# Design review: a minibinder against an RNase H domain protein

## The starting design and how it sits

The starting design is a 91-residue minibinder that lays its β-strands against an RNase H type-1 domain-containing protein from Candidatus Roizmanbacteria.

Target sequence: MELKIFTDGGALNNPGTAASAFVVYSNKKILHQEAFAIGSNTNNFAEYTAVVKAYEWLLKNKPIDIAKINFYSDSNLIVNQLNGLFKIKNAVIREFVLKIRSLEQELNVPVTYRYIPREENQLADSLVKKILYSPRFPPARE

Starting binder sequence: MKKYEIDIQVLQLGDVRAFVNADSEEPEILFDFEVEGDSREEALRKIRRVIRRYLRRLERKYGRRARITPTRGPREVGDKEQLREYRVTLE

Here is the predicted structure of the unmutated complex.
């Protein structure tokens, strides 16, 4: 099967309260969606975290017979860095890319990274926004 | 004296969008931004304005002169995508 994975990440005030999300599709059907609060971080940290979390989900759940994976992101930065078009001097970003290359090798299926406009990334964007603008709690113990 | 070198990538996306990335070993210098115009030319004018404002902020912050020099481009790098590369030094 071919998987399409939409990722998004964002931070208030950059850096600030941050969240990441990813949505996994097979044949236009959602297999999985997940979002994470990731504390105080930058927009770019959140974008990369979404990709890492998607790989970790894939490796844990190992959907049968993956033929290829197409990642979609509305971050021109991460798409061009992951495709090797932009050189990277920043140490944090280099560590993300190295980790993703290791995860790619472990998963061992063809992967692409493609840019999409934000208007085409609405579900992942909405998952991030729910965390960033969530009123929070209530506590579990009452 | 500490020397600051910044790589700038300007990516023109399709007909109406442009993107700039500023990358450096110094994390406080990092910057990226996207603009949309009514045309490729307008988007490019907007992104150049963004770059000039960014460079002025750096000059004020570090008390140094910014010099921007093209290092590569323009070149086609994808479907309707053109990349221009520059280096900025703060001296």
């Amino acid at each position: 099967m071919e998987l399409k994975i939409f990722t998004d990440g964002g931070a208030l005030n950059n850096p600030g309260t941050a969240a990441s999300a990813f949505v996994v599709y097979s044949n236009k059907k959602i297999l999985h969606q997940e979002a994470f609060a990731i504390g105080s971080n930058t927009n770019n940290f959140a974008e990369y975290t979404a990709v890492v979390k998607a790989y970790e989900w894939l490796l844990k759940n190992k959907p049968i017979d993956i033929a290829k994976i197409n990642f979609y992101s509305d971050s021109n930065l991460i798409v061009n860095q992951l495709n090797g078009l932009f050189k990277i001097k920043n140490a944090v970003i280099r560590e993300f890319v190295l980790k993703i290359r290791s995860l790619e090798q472990e998963l061992n299926v063809p992967v692409t990274y493609r840019y999409i406009p934000r208007e085409e990334n609405q579900l992942a964007d909405s998952l991030v926004k729910k965390i960033l603008y969530s009123p929070r709690f209530p506590p579990a113990r009452e | 004296m500490k020397k600051y070198e910044i790589d700038i990538q300007v990516l023109q996306l399709g007909d109406v969008r442009a993107f700039v990335n500023a990358d450096s070993e110094e994390p406080e210098i990092l910057f990226d931004f996207e603009v949309e115009g009514d045309s490729r030319e307008e988007a490019l004018r907007k992104i150049r304005r963004v770059i000039r404002r960014y460079l002025r902020r750096l000059e004020r912050k570090y008390g140094r002169r910014a010099r921007i020099t093209p290092t590569r481009g323009p070149r086609e790098v994808g479907d309707k995508e053109q990349l221009r590369e520059y280096r900025v030094t703060l001296e």

The site is a target loop running from L85 to N90, together with nearby helix residues. Binder Q9, L11 and F19 gather around target F86. F19 also reaches target N76 and L77, which binder L13 and N21 touch, respectively. Binder V77 and L83 rest against target L85.

Further along the loop, binder D23 lies against target I88 and K89 and hydrogen-bonds to the backbone of K89 and N90. Binder D7 forms a salt bridge with K89, while binder E25 and R87 sit close to the same lysine, and binder L30 touches target N90. Elsewhere, binder D32 hydrogen-bonds to target N44, and binder R17 engages target Y115 and E119.

All structures here are computer predictions, and every effect is calculated from the modelled interface rather than measured. Each candidate changes the binder and is compared with the working design, the best one up to that point.

## The sheet face and the loop beside target N90

The first candidate, L11A+F19M+L30Y, ranks far worse than the starting design. It has no reliable placement on the target. The changes at 11 and 19 trim a leucine and remove a ring next to target F86, which may loosen that hydrophobic cluster, but their effect cannot be separated from that of the tyrosine introduced by target N90.

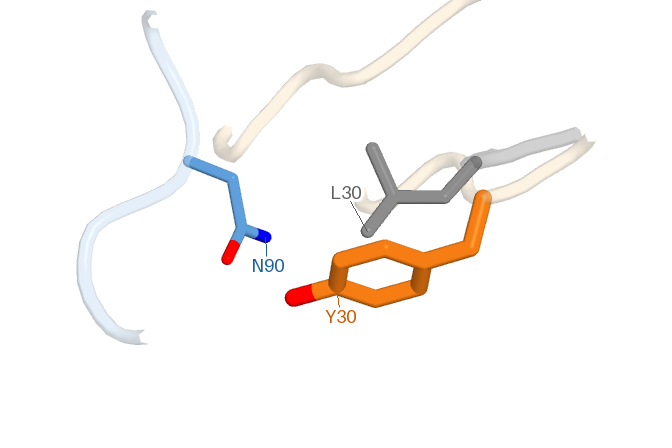
L30Y is overlaid on the earlier pose beside target N90, with the old side chain in gray, the new one in orange and target residues in blue. Dashes in these pictures mark polar contacts in a single prediction; a bond that most other predictions lack is treated as absent in the text.

R17V+L30F+V77L leaves the ranking about where it was. Valine at 17 gives up the hydrogen bond to target Y115 and the salt bridge to target E119. Phenylalanine at 30 keeps target N90 and extends to target L77 and I93, while the new leucine in strand 5 stays on target L85. Gains and losses may cancel, and the starting design stays.

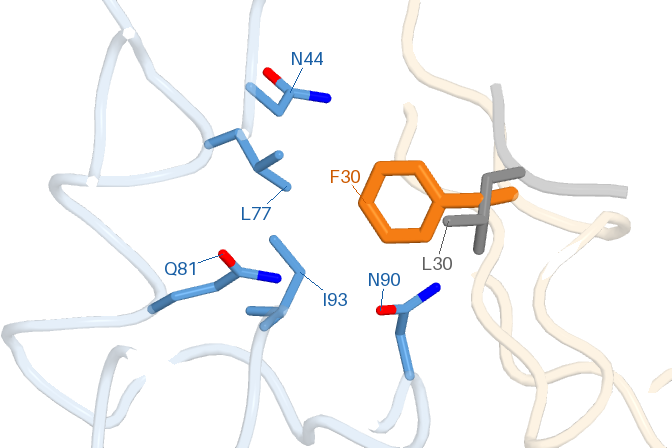
L30F is shown with target N44, L77, Q81, N90 and I93.

## Acidic side chains around target K89

For E5Q, the predicted effect is negative. Binder E5, in strand 1, only grazes target K89, yet the model can no longer place the binder with confidence. Losing a negative charge near a lysine could matter, although so faint a contact explains little.

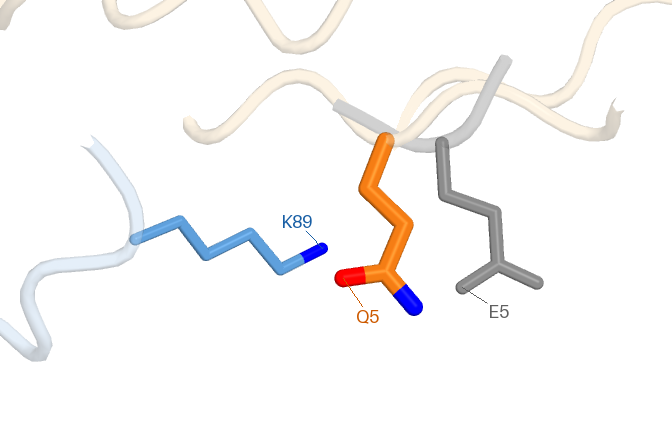
E5Q is laid onto the earlier pose near target K89.

E25S ranks far worse. The loop glutamate lies against target K89, and with serine the binding mode becomes uncertain. A shorter, neutral side chain plausibly offers the lysine less in this version of the binder.

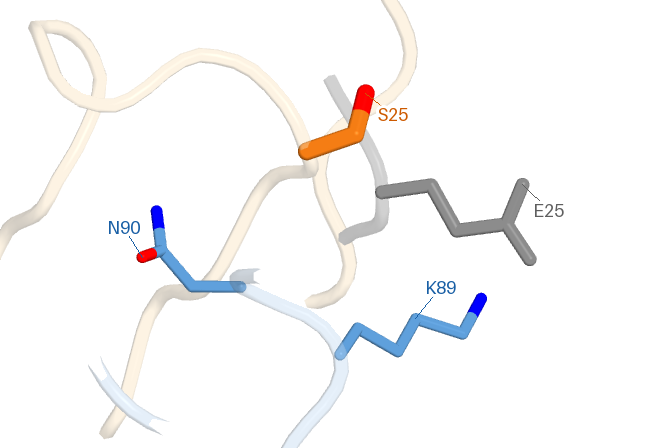
E25S appears with target K89 and N90.

D23S also ranks worse, and its pose is unreliable. The aspartate in strand 2 accepts hydrogen bonds from the backbone of target K89 and N90. A carboxylate suits exposed backbone NH groups, and serine's lone hydroxyl probably cannot hold them in the same way.

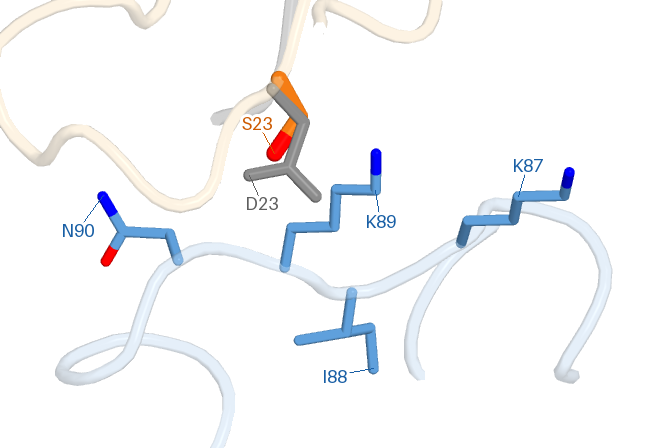
D23S is shown beside target K87, I88, K89 and N90.

With D7E+F19V+E34G, the predicted effect is strongly negative. No dependable complex emerges. The candidate lengthens the salt-bridge partner of target K89, shrinks the ring that spans target N76, L77 and F86, and removes a side chain that brushes target N76 and Y115. Glycine can also destabilize a strand, so there are several possible causes.

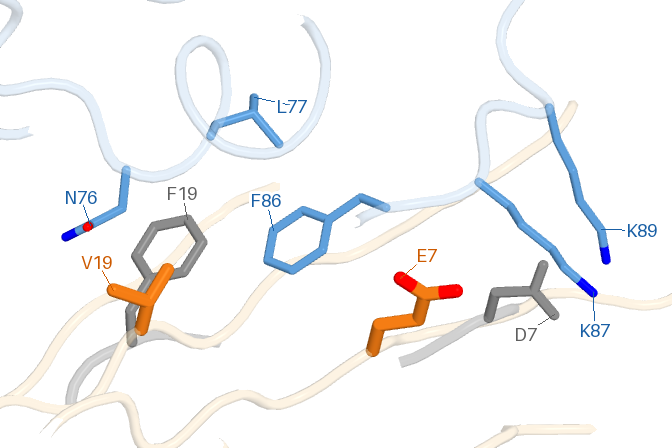
F19V and D7E are overlaid on the earlier pose with target N76, L77, F86, K87 and K89.

## Along the target loop, from L85 to N90

L83I ranks far worse. Leucine in strand 6 leans on target L85, whereas the isoleucine version finds no convincing pose. The two residues have the same size and similar hydrophobicity, which points to shape: branching next to the backbone may fit this spot poorly.

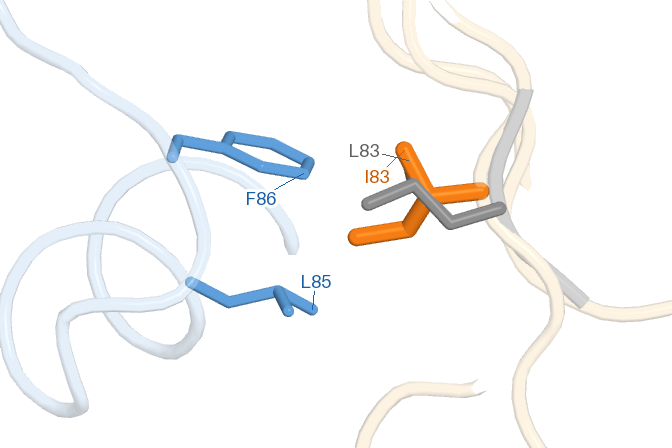
L83I is placed on the earlier pose next to target L85 and F86.

On its own, L30Y has a large negative predicted effect. The leucine's contact with target N90 gives way to an uncertain placement of the whole binder, so this change could account for the first candidate's result by itself. Phenylalanine was accommodated here alongside other changes, which suggests that tyrosine's hydroxyl may be the difficulty.

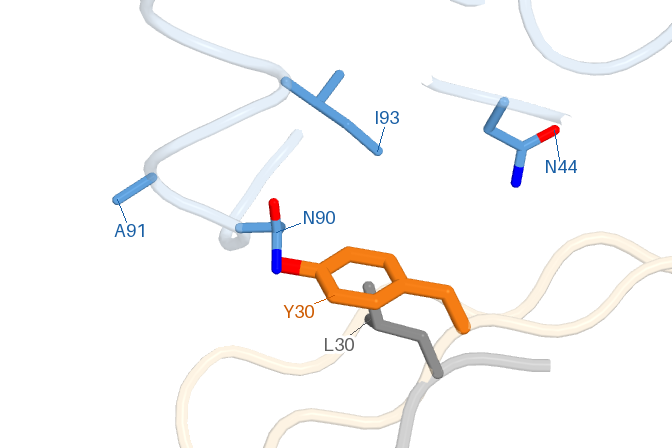
L30Y is overlaid on the earlier pose among target N44, N90, A91 and I93.

Q9N ranks far better and becomes the working design. Both amides lie against target F86 from strand 1, so the contacts do not explain the gain. One possibility is that the shorter, less flexible asparagine fits more neatly beside the ring.

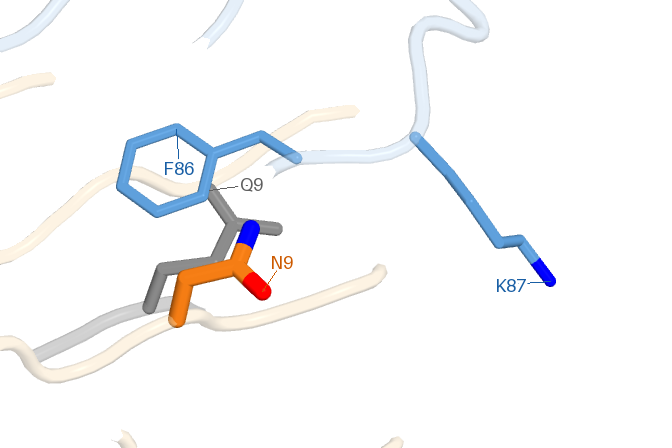
Q9N is shown with target F86 and K87.

## The central patch and its polar rim

Against the new working design, N9W+D23L+E25W ranks far worse. The prediction does not settle on a trustworthy pose. Large rings replace the small amide by target F86 and the acid by target K89, and leucine at 23 cannot hydrogen-bond to the target backbone. Crowding and lost polar contacts are both plausible causes.

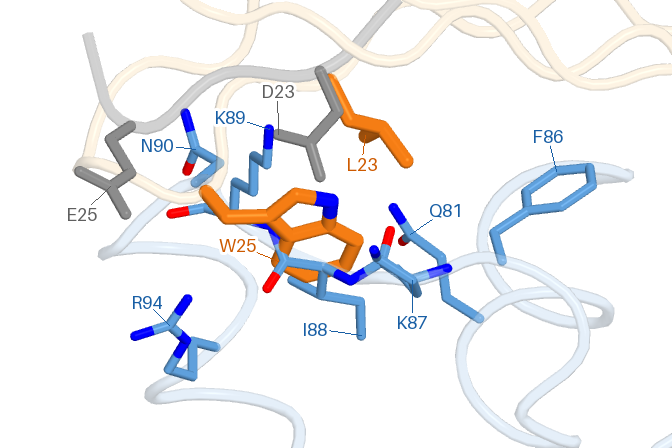
D23L and E25W are laid onto the earlier pose with target Q81, F86, K87, I88, K89, N90 and R94.

The predicted effect of R17V+F19L+D32W is strongly negative too, with the binder's position left in doubt. In the working design, R17 hydrogen-bonds to target Y115, F19 covers target N76, L77 and F86, and D32 touches target L77. R17V already appeared in a neutral candidate, so suspicion falls more on the lost ring or the added tryptophan, though neither is isolated.

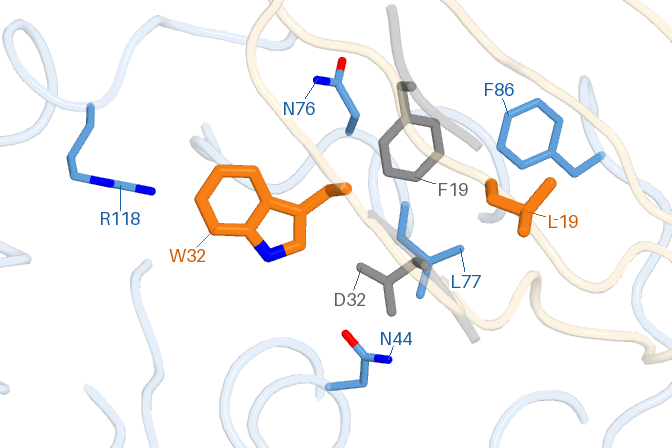
D32W and F19L are overlaid on the earlier pose with target N44, N76, L77, F86 and R118.

L83G falls far below the working design in rank. Glycine leaves no side chain to meet target L85, and the complex is no longer confidently modelled. Lost hydrophobic contact and a more flexible strand could both contribute.

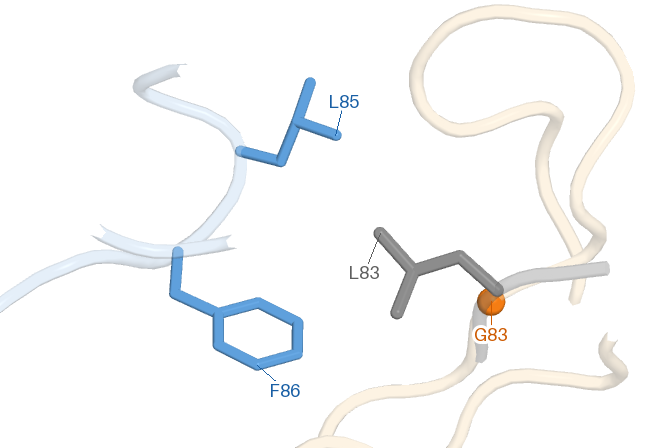
L83G is shown beside target L85 and F86.

E34A likewise ranks far worse. In the working design that carries N9, this strand 3 glutamate hydrogen-bonds to target N76. Alanine cannot do so, and the pose becomes doubtful, suggesting that the polar contact helps position this version of the binder.

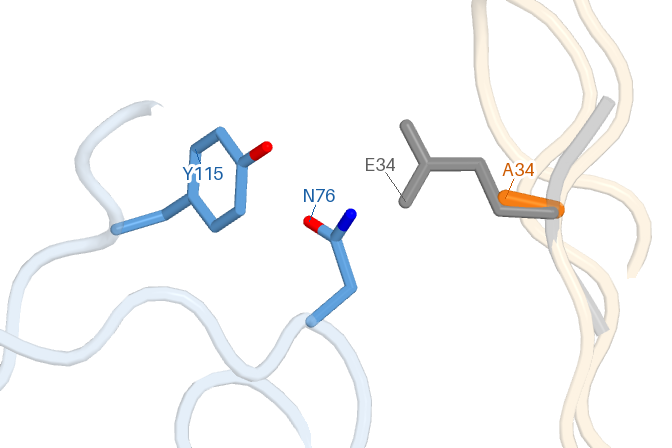
E34A is placed on the earlier pose near target N76 and Y115.

For D23E, the predicted effect is large and negative. Glutamate keeps the backbone hydrogen bonds to target K89 and N90 and even adds one to target Q81, while binder L30 loses touch with target N90. The extra methylene may push the neighbouring surfaces out of register. An added hydrogen bond does not guarantee a better interface.

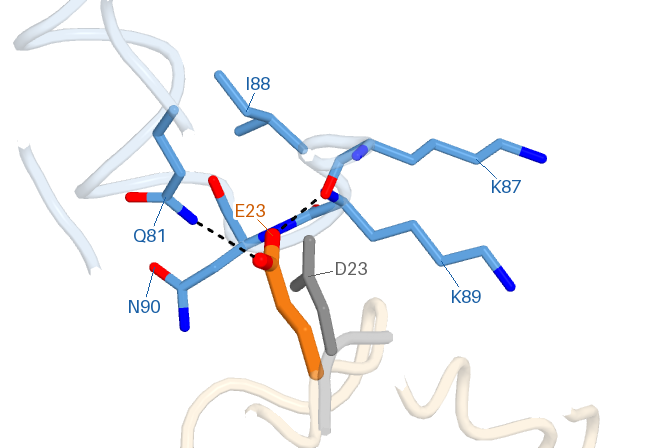
D23E appears with target Q81, K87, I88, K89 and N90.

## Strands 5 and 6 and the flanking loop

L83F ranks better and is carried forward with Q9N. The ring keeps target L85 and also reaches target F86. Nearby, binder R72 gains a hydrogen bond to the backbone of target L85, although it comes close to the like-charged target K87, and binder E85 settles against that lysine. Taken with isoleucine and glycine, this suggests that position 83 rewards hydrophobic reach without branching next to the backbone.

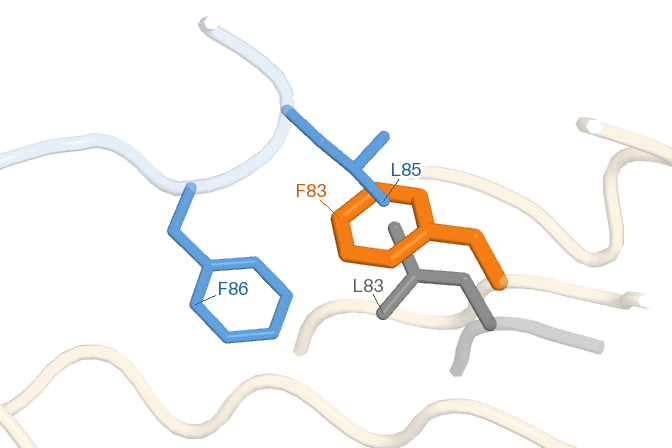
L83F is shown against target L85 and F86.

The predicted effect of V77I is essentially neutral, so the working design keeps its valine. Either side chain touches target L85 from strand 5, and the added carbon finds no new partner.

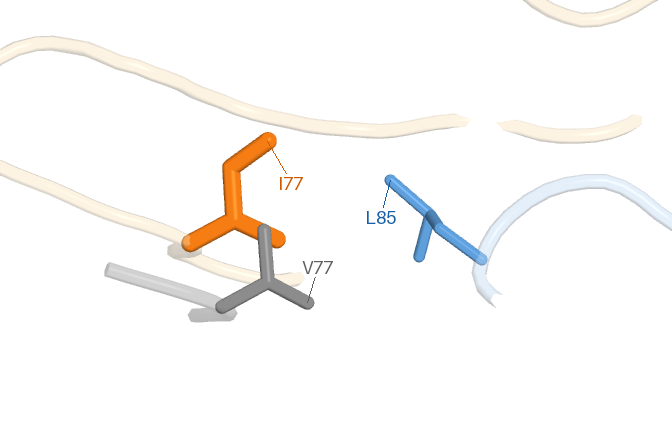
V77I is shown next to target L85.

E85W ranks far worse. The binder's glutamate lies along target K87 and forms a salt bridge with it, whereas tryptophan hardly reaches the lysine. Binder R72 also loses its hydrogen bond to the backbone of target L85. The acid probably helps by pairing with K87 and easing the approach of the positive R72.

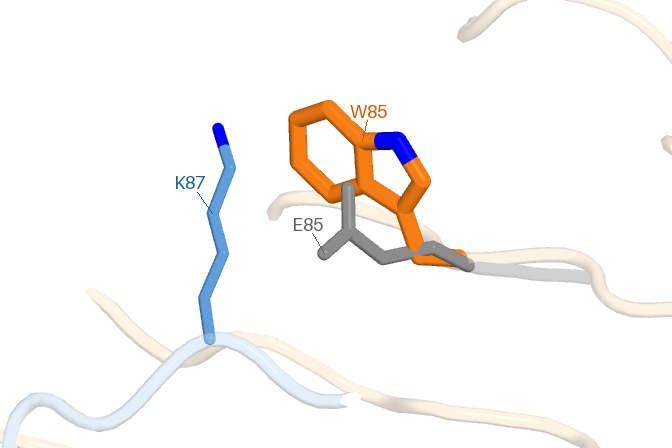
E85W appears beside target K87.

E25S+L30D+V77I has a positive predicted effect and becomes the working design. Leucine at 30, which by now rests on target I93, gives way to an aspartate that hydrogen-bonds to target N90. Serine at 25 only skims target K89, and binder I77 stays on target L85. Binder L11 gains contact with target N76, while binder D7 packs less closely against K89 but keeps its salt bridge.

V77I was neutral alone, and E25S was strongly unfavourable in the starting design. L30D is therefore a tempting explanation, perhaps because it restores a negative charge to this region, but it is never tested alone. The contrast for E25S shows how much a change can depend on its surroundings.

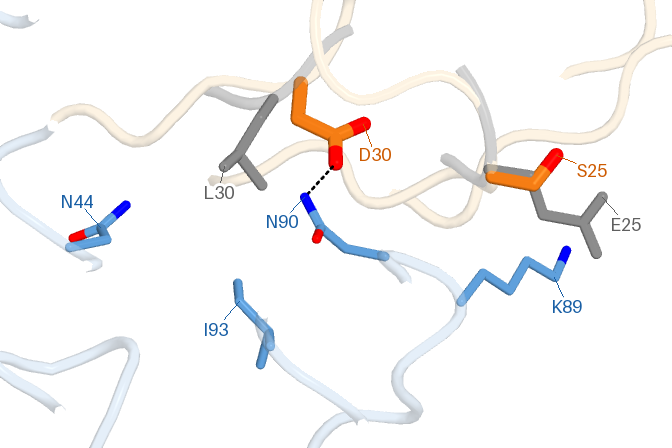
L30D and E25S are shown with target N44, K89, N90 and I93.

## The resulting interface

The best design overall carries Q9N+E25S+L30D+V77I+L83F. It ranks far better than the start, and its interface is predicted with confidence, including a hydrogen bond between the backbones of binder S24 and target N90.

Final binder sequence: MKKYEIDINVLQLGDVRAFVNADSSEPEIDFDFEVEGDSREEALRKIRRVIRRYLRRLERKYGRRARITPTRGPREIGDKEQFREYRVTLE

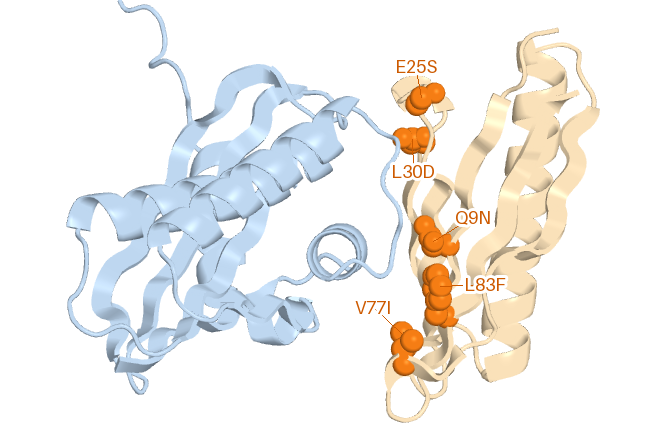
The final complex shows the target in pale blue and the binder in pale orange, with side chains that differ from the start as orange spheres.

## What this target wants

The predictions favor close hydrophobic cover over target L85 and F86: phenylalanine at binder position 83, an aliphatic residue at 77 and a compact asparagine at 9. Binder L11 and F19 complete the patch toward target N76 and L77. Every candidate replacing them ranks far worse, although always with other changes present.

Around that patch, the predictions favor well-placed acids. Binder D23 meets the backbone of target K89 and N90, binder E85 pairs with target K87, and binder D7 pairs with target K89. Binder D30 and D32 hydrogen-bond to target N90 and N44, respectively, though their individual contributions are untested. Binder E5 and E34 also appear worth keeping, even though neither is a steady contact in the final model.

The predictions argue against lengthening or shortening D23, isoleucine or glycine at 83, tyrosine at 30 and tryptophan at 85. Serine at 25 is supported only in the final combination.